The target was an antibiotic biosynthesis monooxygenase from an unclassified Variovorax, and the stretch modelled may be one domain of the full protein.

Target sequence: MKKVLRAWTFWIRSHLKEECGAYLDQFVLPELRRQPGNLRAAPLFRDLTDGTTQVVVASIWESMEHIRAYDGGSSAGPTLDPAIRAKILDRDTMVRHYVLDSIDDPALAMLAADELNAGSTGSTNA

The binder was an antibody Fv, a heavy and a light variable domain, with residues counted straight along each chain.

Starting design: VH: QVQLVQSGAEVKKPGASVKVSCKASGYTRTRGLMHWVRQAPGQGLEWMGRILVRSGETKYAPRLQDRVTMTRDTSTSTVYMELSSLRSEDTAVYYCASLIFGLIYWGQGTTVTVSS VL: DVVMTQSPLSLPVTLGQPASISCKSSQSLDDDDDYNDLNWFQQRPGQSPRRLIYQVSNRDPGVPDRFSGSGSGTDFTLKISRVEAEDVGVYYCLQENPDYLLFGQGTRLEIK

Predicted structure:
Amino acid sequence: MKKVLRAWTFWIRSHLKEECGAYLDQFVLPELRRQPGNLRAAPLFRDLTDGTTQVVVASIWESMEHIRAYDGGSSAGPTLDPAIRAKILDRDTMVRHYVLDSIDDPALAMLAADELNAGSTGSTNA
Amino acid sequence: QVQLVQSGAEVKKPGASVKVSCKASGYTRTRGLMHWVRQAPGQGLEWMGRILVRSGETKYAPRLQDRVTMTRDTSTSTVYMELSSLRSEDTAVYYCASLIFGLIYWGQGTTVTVSS
Amino acid sequence: DVVMTQSPLSLPVTLGQPASISCKSSQSLDDDDDYNDLNWFQQRPGQSPRRLIYQVSNRDPGVPDRFSGSGSGTDFTLKISRVEAEDVGVYYCLQENPDYLLFGQGTRLEIK
Repeated sequence: MKKVLRAWTFWIRSHLKEECGAYLDQFVLPELRRQPGNLRAAPLFRDLTDGTTQVVVASIWESMEHIRAYDGGSSAGPTLDPAIRAKILDRDTMVRHYVLDSIDDPALAMLAADELNAGSTGSTNA
Repeated sequence: QVQLVQSGAEVKKPGASVKVSCKASGYTRTRGLMHWVRQAPGQGLEWMGRILVRSGETKYAPRLQDRVTMTRDTSTSTVYMELSSLRSEDTAVYYCASLIFGLIYWGQGTTVTVSS
Repeated sequence: DVVMTQSPLSLPVTLGQPASISCKSSQSLDDDDDYNDLNWFQQRPGQSPRRLIYQVSNRDPGVPDRFSGSGSGTDFTLKISRVEAEDVGVYYCLQENPDYLLFGQGTRLEIK
């Protein structure tokens, strides 16, 4: 089975990046990392020129079946606490799935490998 | 489960300094920000400043900037607020408050009494 | 310097009657994306502040629906439709910002 990148995207004011990162680190990423078949979870930030920042909650999974077991096969974006949603300017209403189509690519193999997860998710009991 | 636990009450003389700690428990990461807010007896809430936990970068209220210093120890998830050259009007309850992207957590408060 | 001004500062109310608290900023809090991070907090004696309302009009979980917030620009209002004994305390408006917090002076609500 091919590995899958699961991505959910939203936008914030750039001055909220530290708060957003703290929220993701505390409440979102650990939940993803605990799921069966999760290989990696990380936030991605891209500053835009208008004082906003695009945020991607990215995760790599062993298979699409593992993702379906986690979210029930729904492509809908996560339900958010209203106070959290109030800090988000805009969001993708859908999670997006990208199949990792080359197992011979050393960079992609490295992102999916337990070596990366051991440093970020397995140090305590993630 | 995020809790902010502050150090105990302090009694100080004018001209001394006080250093109040605020330890975060239930955190798994070292980034975010912490505000400090004080409240004199019978008075409103006064913002003192904030610190970015990861970088240590600070911003202080202009009224206090010459006397306040905020620091952090990421290994213990603790932030500190130090106020120097204490005066009787610095008698107050001092709170730490963490804003986490729409969530807010307050410490229990630390009473600092400045008296001769 | 943006200043948040509350009125009244003391608000005696009869049980079961409505109460209204005004908060005015010295500069407009609106921006180009309609973001306004104006909050209302309640503080009971000896306790840390508790948020009631965020972003002008949204109630926090567990806050009774007798509390409502409204406003825009420089003028904001907290309303309590029917005051109960448990509502005694000091109410603050707060403009939230990662770099600073701007508090109103507080409004002390008391039962007559």

The site was built mainly from two helical stretches of the target, His15 to Phe27 and Pro82 to Lys87, with neighboring strand residues such as Phe10, Ile12 and Arg13. It mixed a greasy patch (Phe10, Ile12, Leu16, Tyr23, Ile84, Ile88) with acids (Glu18, Glu19, Asp25) and bases (Arg13, Lys87). In the starting model, heavy Phe101 sat in the greasy patch, heavy arginines faced Asp25, and light-chain acids met Arg13 and Lys87. Structures and outcomes alike were computed, not measured: the effect of each mutation was inferred from how a structure prediction model judged the interface.

The first round combined heavy Tyr27 to His, heavy Arg31 to Phe and light Asp33 to Tyr. In the parent, Tyr27 rested against target Gln26, Arg31 lay over Gly21 and Ala22 and formed a salt bridge with Asp25, and Asp33 formed one with Arg13. Once all three were made, the binder was predicted to grip the target far more loosely than the parent did, so the parent stayed. The pose shifted: His27 held nothing lasting, Phe31 moved to Gln26, and Tyr33 touched Arg13, adding a backbone hydrogen bond. Heavy Arg54 reached Asp25, but heavy Arg29 let go of it. Phe cannot pair with an acid as Arg does, which may have contributed.

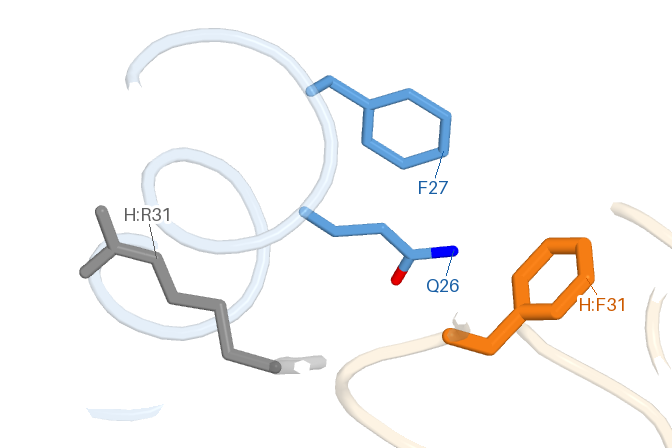
Heavy Arg31 to Phe, with the old side chain in gray, the new one in orange and target Gln26 and Phe27 in blue; the old binder is laid onto the new pose. In every panel, a dashed line is a polar contact in that particular model; the text follows the consensus of the predictions, so the two can differ.

The next round took heavy Arg29 to Leu, heavy Gly32 to His and light Tyr54 to Gly. Arg29 contacted Asp25 and formed a salt bridge with it; Gly32 only skirted Glu18 and Ala22. Tyr54, a framework residue, covered Pro82, Ala83 and Ala86, and its side chain hydrogen-bonded to the backbone of Ala83. The variant's target affinity was predicted to be far lower than the parent's, and the parent was kept. The model could not settle on a placement, so there were no new contacts to read. Gly has no side chain to replace what Tyr54 supplied, one plausible part of the loss.

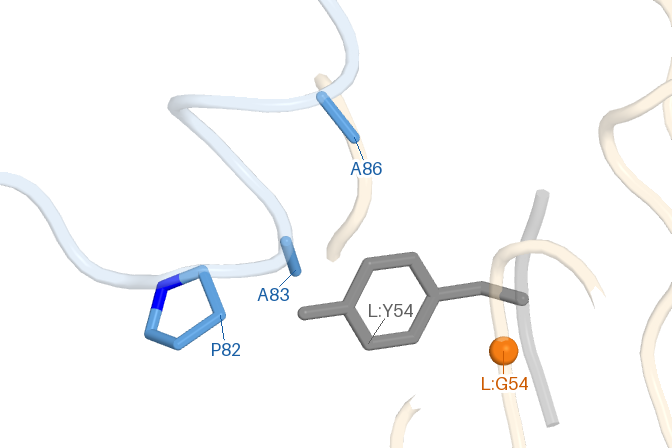
Light Tyr54 to Gly, beside target Pro82, Ala83 and Ala86.

Heavy Gly102 to His, heavy Leu103 to Ile and light Asp33 to Gly followed. Gly102 brushed Glu19, Ala83, Ile84 and Lys87; Leu103 nestled against Tyr23, Phe27 and Ile84; Asp33 held its salt bridge with Arg13. Placed in the parent, the trio seemed inconsequential for predicted binding, and it was not carried forward. His102 now lay on Ala83 and Ile84, Ile103 kept Tyr23 and Phe27, and Gly33 touched nothing. Several heavy-chain contacts with Gln26 and Asp25 disappeared while others formed at Gln26, Leu16 and Ala83. Ile is as greasy as Leu, which may be why that swap was tolerated.

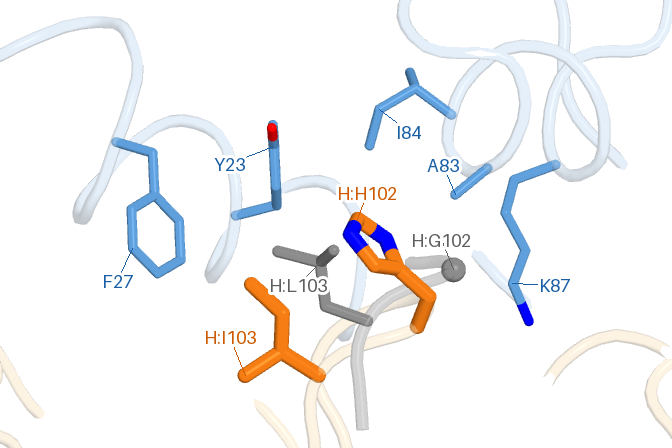
Heavy Leu103 to Ile and heavy Gly102 to His, near target Tyr23, Phe27, Ala83, Ile84 and Lys87.

Another round changed heavy Gly32 to Asp, heavy Leu99 to His and heavy Ile100 to Ala. Gly32 again sat at the fringe of Glu18 and Ala22, Leu99 grazed Glu19, and Ile100 pressed against Ala22 and Tyr23. With these mutations made, the binder was predicted to hold the target far more loosely than the parent, which remained in place. No reliable placement emerged. Ala is much smaller than Ile and would be expected to cover less of Ala22 and Tyr23, though the three changes cannot be separated.

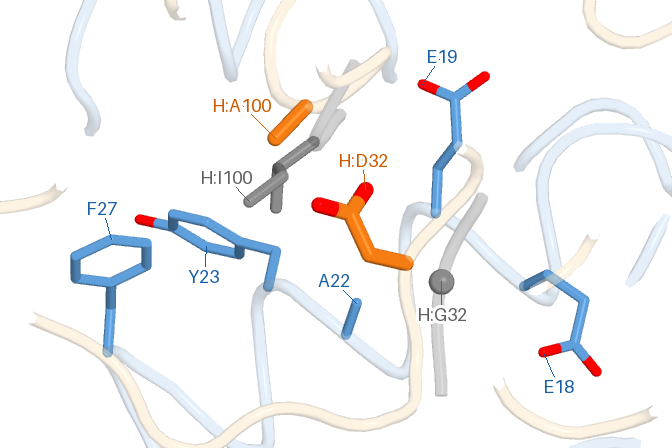
Heavy Ile100 to Ala and heavy Gly32 to Asp, with the variant laid onto the earlier design's pose, near target Glu18, Glu19, Ala22, Tyr23 and Phe27.

Then came heavy Phe101 to Leu, heavy Gly102 to Arg and light Tyr35 to Lys. Phe101 was the most connected binder residue, touching Phe10, Ile12, Leu16, Glu19, Cys20, Tyr23, Ile84, Lys87 and Ile88, with a backbone hydrogen bond to Glu19. Gly102 sat at the edge of the same region, and Tyr35 lay on Arg13 and hydrogen-bonded to Lys87. Predicted affinity against the parent was far lower, and the parent stood. Again no placement could be trusted. Lys35 would have put a positive charge near two target bases, a likely handicap.

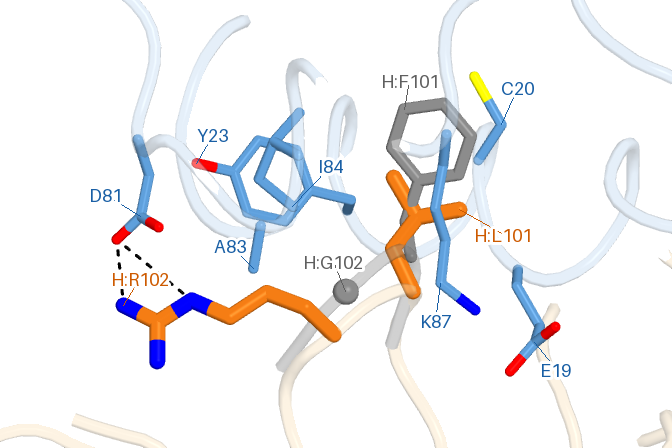
Heavy Phe101 to Leu and heavy Gly102 to Arg, near target Glu19, Cys20, Tyr23, Asp81, Ala83, Ile84 and Lys87.

Heavy Gly102 to Gln, light Tyr35 to Arg and light Asn97 to Asp were tried together. Gly102 and Tyr35 had the contacts just described, and Asn97 only grazed His15. In the parent, this set seemed strongly unfavorable to predicted binding, and it was dropped. Gln102 lay on Ala83 and Ile84, Arg35 moved to Ala86, and Asp97 still just grazed His15. Heavy Val2 lost Gln26, Arg29 lost its salt bridge, and Phe101 lost Ile12. Here too, a base at light 35 faced a basic part of the target, which may have hurt.

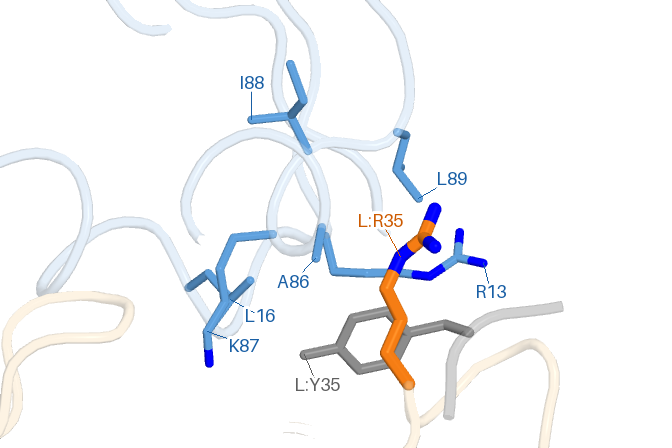
Light Tyr35 to Arg, near target Arg13, Leu16, Ala86, Lys87, Ile88 and Leu89.

Heavy Arg29 to Ser, heavy Leu33 to Val and light Tyr35 to Asp made up the next round. Arg29 had its salt bridge with Asp25, Leu33 rested on Glu19, and Tyr35 contacted Arg13 and Lys87. With these in place, the binder was predicted to grip the target more tightly than the parent did, and this variant became the new parent. Ser29 stayed on Asp25 with a hydrogen bond in place of the salt bridge, Val33 kept Glu19, and heavy Thr28 gained a side-chain hydrogen bond to Gln26. Asp35 made no lasting contact in this model, but a negative charge suits a neighborhood containing Arg13 and Lys87 and may have helped.

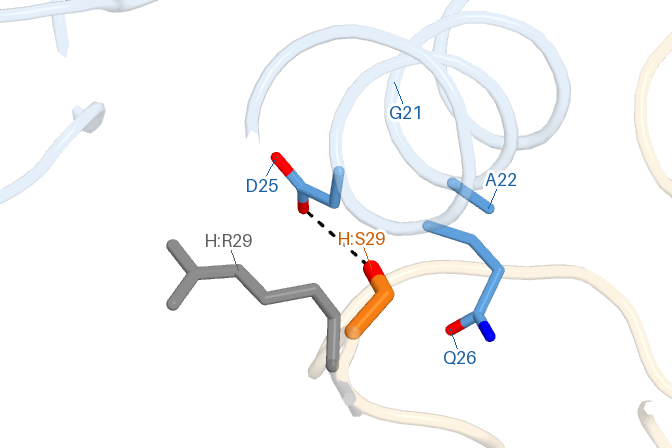
Heavy Arg29 to Ser, near target Gly21, Ala22, Asp25 and Gln26.

On that parent, heavy Arg31 to Met, light Asp32 to Trp and light Pro98 to Tyr were introduced. Arg31 still covered Gly21 and Ala22 and paired with Asp25, Asp32 came just within reach of Arg13, and Pro98 lay on His15 and Leu16. The variant's affinity was predicted to be far below the parent's, so nothing carried over. The model gave no dependable placement. Met has no charge to offer Asp25, a possible factor among three.

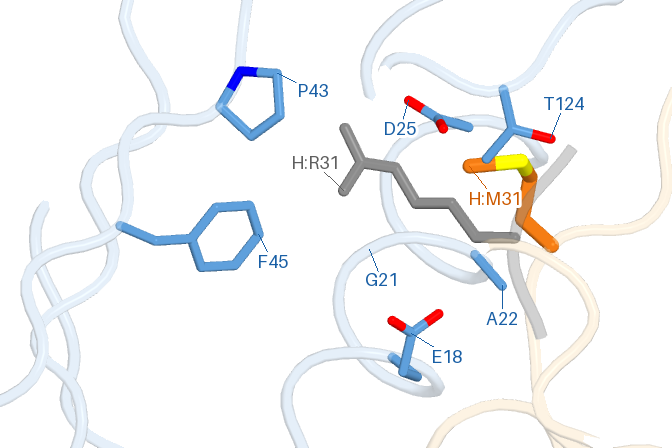
Heavy Arg31 to Met, near target Glu18, Gly21, Ala22, Asp25, Pro43, Phe45 and Thr124.

Heavy Arg31 to Ile, heavy Leu52 to His and heavy Leu103 to Tyr came next. Arg31 had the same contacts as before, Leu52 grazed Glu18, and Leu103 filled the space by Tyr23, Phe27 and Ile84. The combination seemed decidedly unfavorable to predicted binding, and the parent was retained. Once more, the placement was too uncertain to interpret. Tyr is bulkier and more polar than Leu, which may suit that greasy pocket poorly.

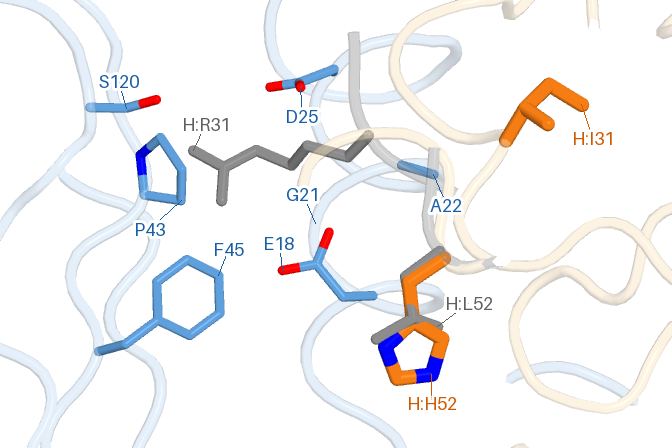
Heavy Arg31 to Ile and heavy Leu52 to His, with the variant laid onto the earlier design's pose, near target Glu18, Gly21, Ala22, Asp25, Pro43, Phe45 and Ser120.

A gentler change at the same arginine, heavy Arg31 to Lys, was paired with heavy Ile100 to Tyr and heavy Gly102 to Tyr. Ile100 lay on Ala22 and Tyr23, and Gly102 sat close to Glu19, Ala83 and Lys87. So altered, the binder was expected to hold the target far more loosely than the parent, which stayed. Lys31 kept Gly21, Ala22 and the salt bridge with Asp25. Tyr100 turned to Ala22, Gln26 and Phe27, Tyr102 covered Ala83 and Ile84, the pose shifted, and Phe101 lost Ile12 and Ile88. Since Lys31 kept its charge pair, the two bulky tyrosines are the likelier suspects, though neither was tested alone.

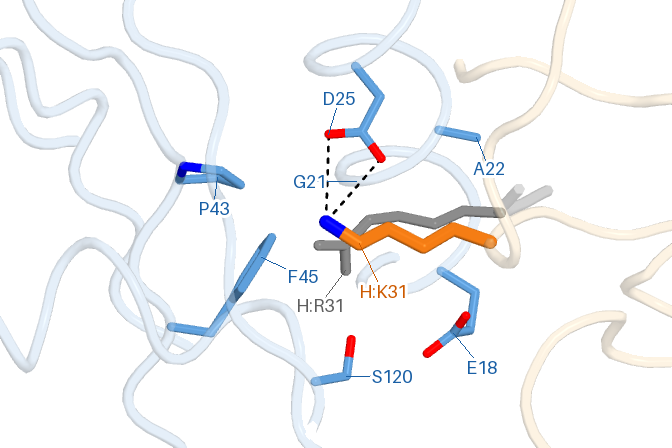
Heavy Arg31 to Lys, near target Glu18, Gly21, Ala22, Asp25, Pro43, Phe45 and Ser120.

Heavy Gly26 to Ser, heavy Phe101 to Tyr and light Tyr54 to Phe were subtle by comparison. Gly26 made a backbone hydrogen bond to Gln26, Phe101 filled the greasy patch, and Tyr54 covered Pro82, Ala83 and Ala86. Predicted affinity was nonetheless far lower than the parent's, and the mutations were discarded. Ser26 kept its hydrogen bond. Tyr101 gained one to the backbone of Lys87 but lost Phe10 and Ile88, and Phe54 kept only Ala83. An added hydroxyl in a greasy pocket may carry a cost that the new hydrogen bond did not repay.

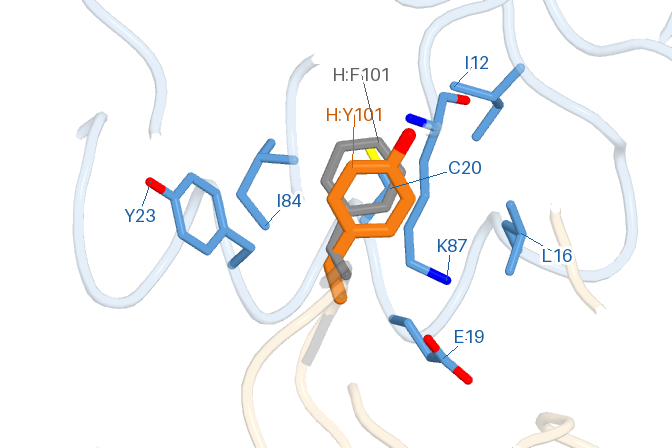
Heavy Phe101 to Tyr, near target Ile12, Leu16, Glu19, Cys20, Tyr23, Ile84 and Lys87.

Heavy Thr28 to Tyr, light Asp34 to Leu and light Asp37 to Glu were combined next. Thr28 held Gln26 through both backbone and side chain, Asp34 touched nothing on the target, and Asp37 formed a salt bridge with Lys87. In the parent, the set seemed favorable to predicted binding, and it was adopted as the new parent. Tyr28 kept the backbone hydrogen bond and laid its ring against Gln26, Leu34 stayed clear of the target, and Glu37 kept the salt bridge while also lying along Lys87. Glu keeps Asp's charge on a longer side chain, which may have helped.

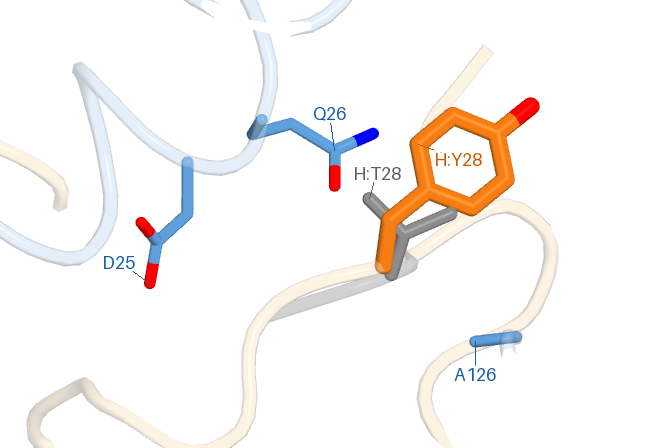
Heavy Thr28 to Tyr, near target Asp25, Gln26 and Ala126.

Heavy Met34 to Phe, light Asp31 to Leu and light Asp32 to Ser all fell at positions without lasting target contact. With them made, the binder was predicted to grip the target about as tightly as the parent, and they were left out. None of the new residues reached the target. Light Leu34 picked up Leu89 while heavy Tyr27 let go of Gln26. Little change is what one might expect so far from the interface.

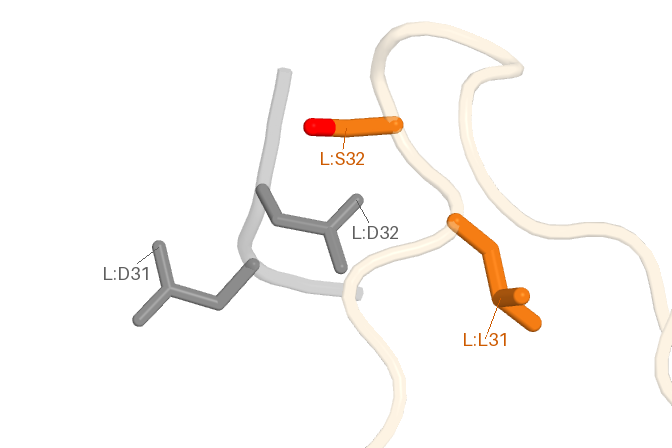
Light Asp32 to Ser and light Asp31 to Leu, with the old binder laid onto the new pose and no target residue close enough to be drawn.

The same two light-chain mutations, Asp31 to Leu and Asp32 to Ser, were then joined by light Leu29 to Ile, again with no direct contacts at stake. This variant's predicted affinity was lower than the parent's, and the parent held. Leu34 again reached Leu89, Phe101 lost Phe10, and Glu37 no longer lay along Lys87 but kept its salt bridge. These small shifts do not clearly explain the drop. Leu29 to Ile is a suspect, because the other two had come out even alongside a different partner, but it was never isolated.

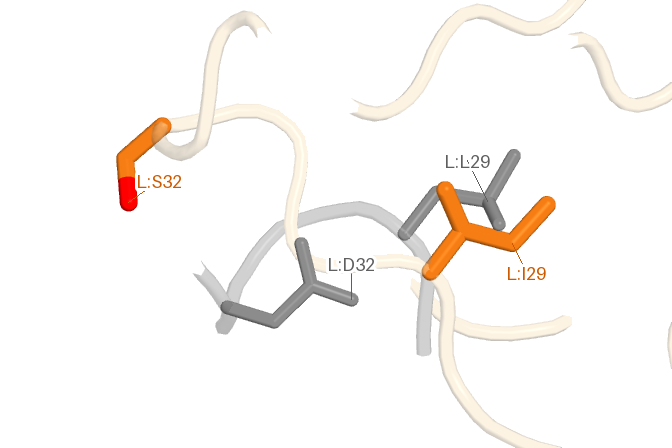
Light Asp32 to Ser and light Leu29 to Ile, with the old binder laid onto the new pose and no target residue close enough to be drawn.

Light Val56 to Thr, light Asn97 to Gly and light Tyr100 to Trp were made together, and none of the three original residues had a lasting hold on the target. The trio seemed favorable to predicted binding, and it became the parent. The new residues made no lasting contacts either, and Glu37 kept only its salt bridge with Lys87. The contacts therefore do not account for the gain.

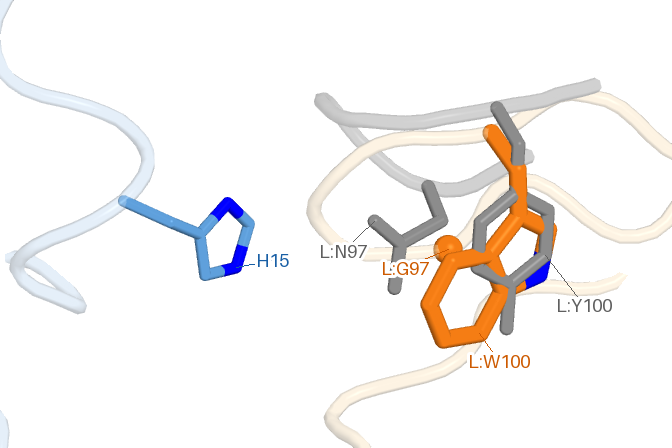
Light Asn97 to Gly and light Tyr100 to Trp, near target His15.

That variant was the overall best, predicted to bind far better than the starting design. It carried Tyr28, Ser29 and Val33 in the heavy chain and Leu34, Asp35, Glu37, Thr56, Gly97 and Trp100 in the light chain.

Final design: VH: QVQLVQSGAEVKKPGASVKVSCKASGYYSTRGVMHWVRQAPGQGLEWMGRILVRSGETKYAPRLQDRVTMTRDTSTSTVYMELSSLRSEDTAVYYCASLIFGLIYWGQGTTVTVSS VL: DVVMTQSPLSLPVTLGQPASISCKSSQSLDDDDLDNELNWFQQRPGQSPRRLIYQTSNRDPGVPDRFSGSGSGTDFTLKISRVEAEDVGVYYCLQEGPDWLLFGQGTRLEIK

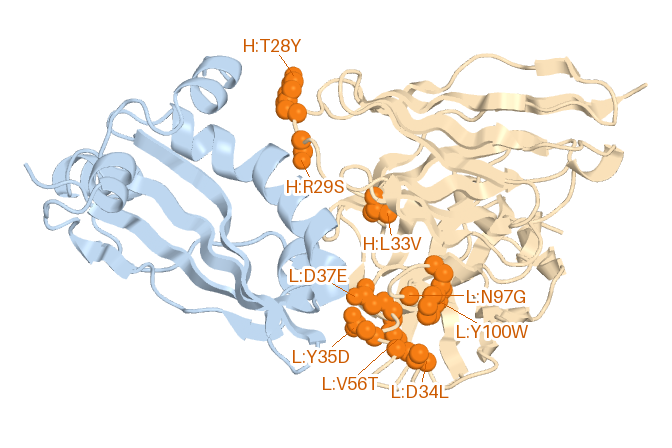
The whole final complex, with the target in pale blue, the binder in pale orange and the side chains that differ from the start as orange spheres.

Whether it truly binds is unknown, but the predictions favored a consistent picture. The target's greasy patch wanted Phe at heavy 101, since the variants carrying Leu or Tyr there fell far behind. Beside it, heavy 103 favored an aliphatic side chain: Leu stayed, Ile came through in an even round, and Tyr appeared only in a failed one. Heavy 100 kept Ile, and both the smaller Ala and the larger Tyr arrived in losing sets. Heavy 102 was safest as Gly; His was tolerated, while Arg, Gln and Tyr all came with large losses.

Facing Asp25, heavy 31 was best left as Arg. Phe, Met, Ile and even Lys all sat in losing combinations, though Lys kept the salt bridge and may not be to blame. Heavy 29 did not need a charge, as Ser served there, and heavy 28 could lay a Tyr against Gln26. On the light chain, acids suited the target's bases. Asp35 met Arg13 and His15 in the final model and Glu37 paired with Lys87, whereas Lys or Arg at 35 came with large losses. Tyr at light 54 looked worth keeping for Pro82, Ala83 and Ala86, since Gly and Phe both appeared in failed sets. What to avoid, then, is positive charge near Arg13 and Lys87, polar groups in the greasy patch, and bulk beside heavy Phe101. Because every round changed three residues at once, each of these lessons is a lean, not a proof.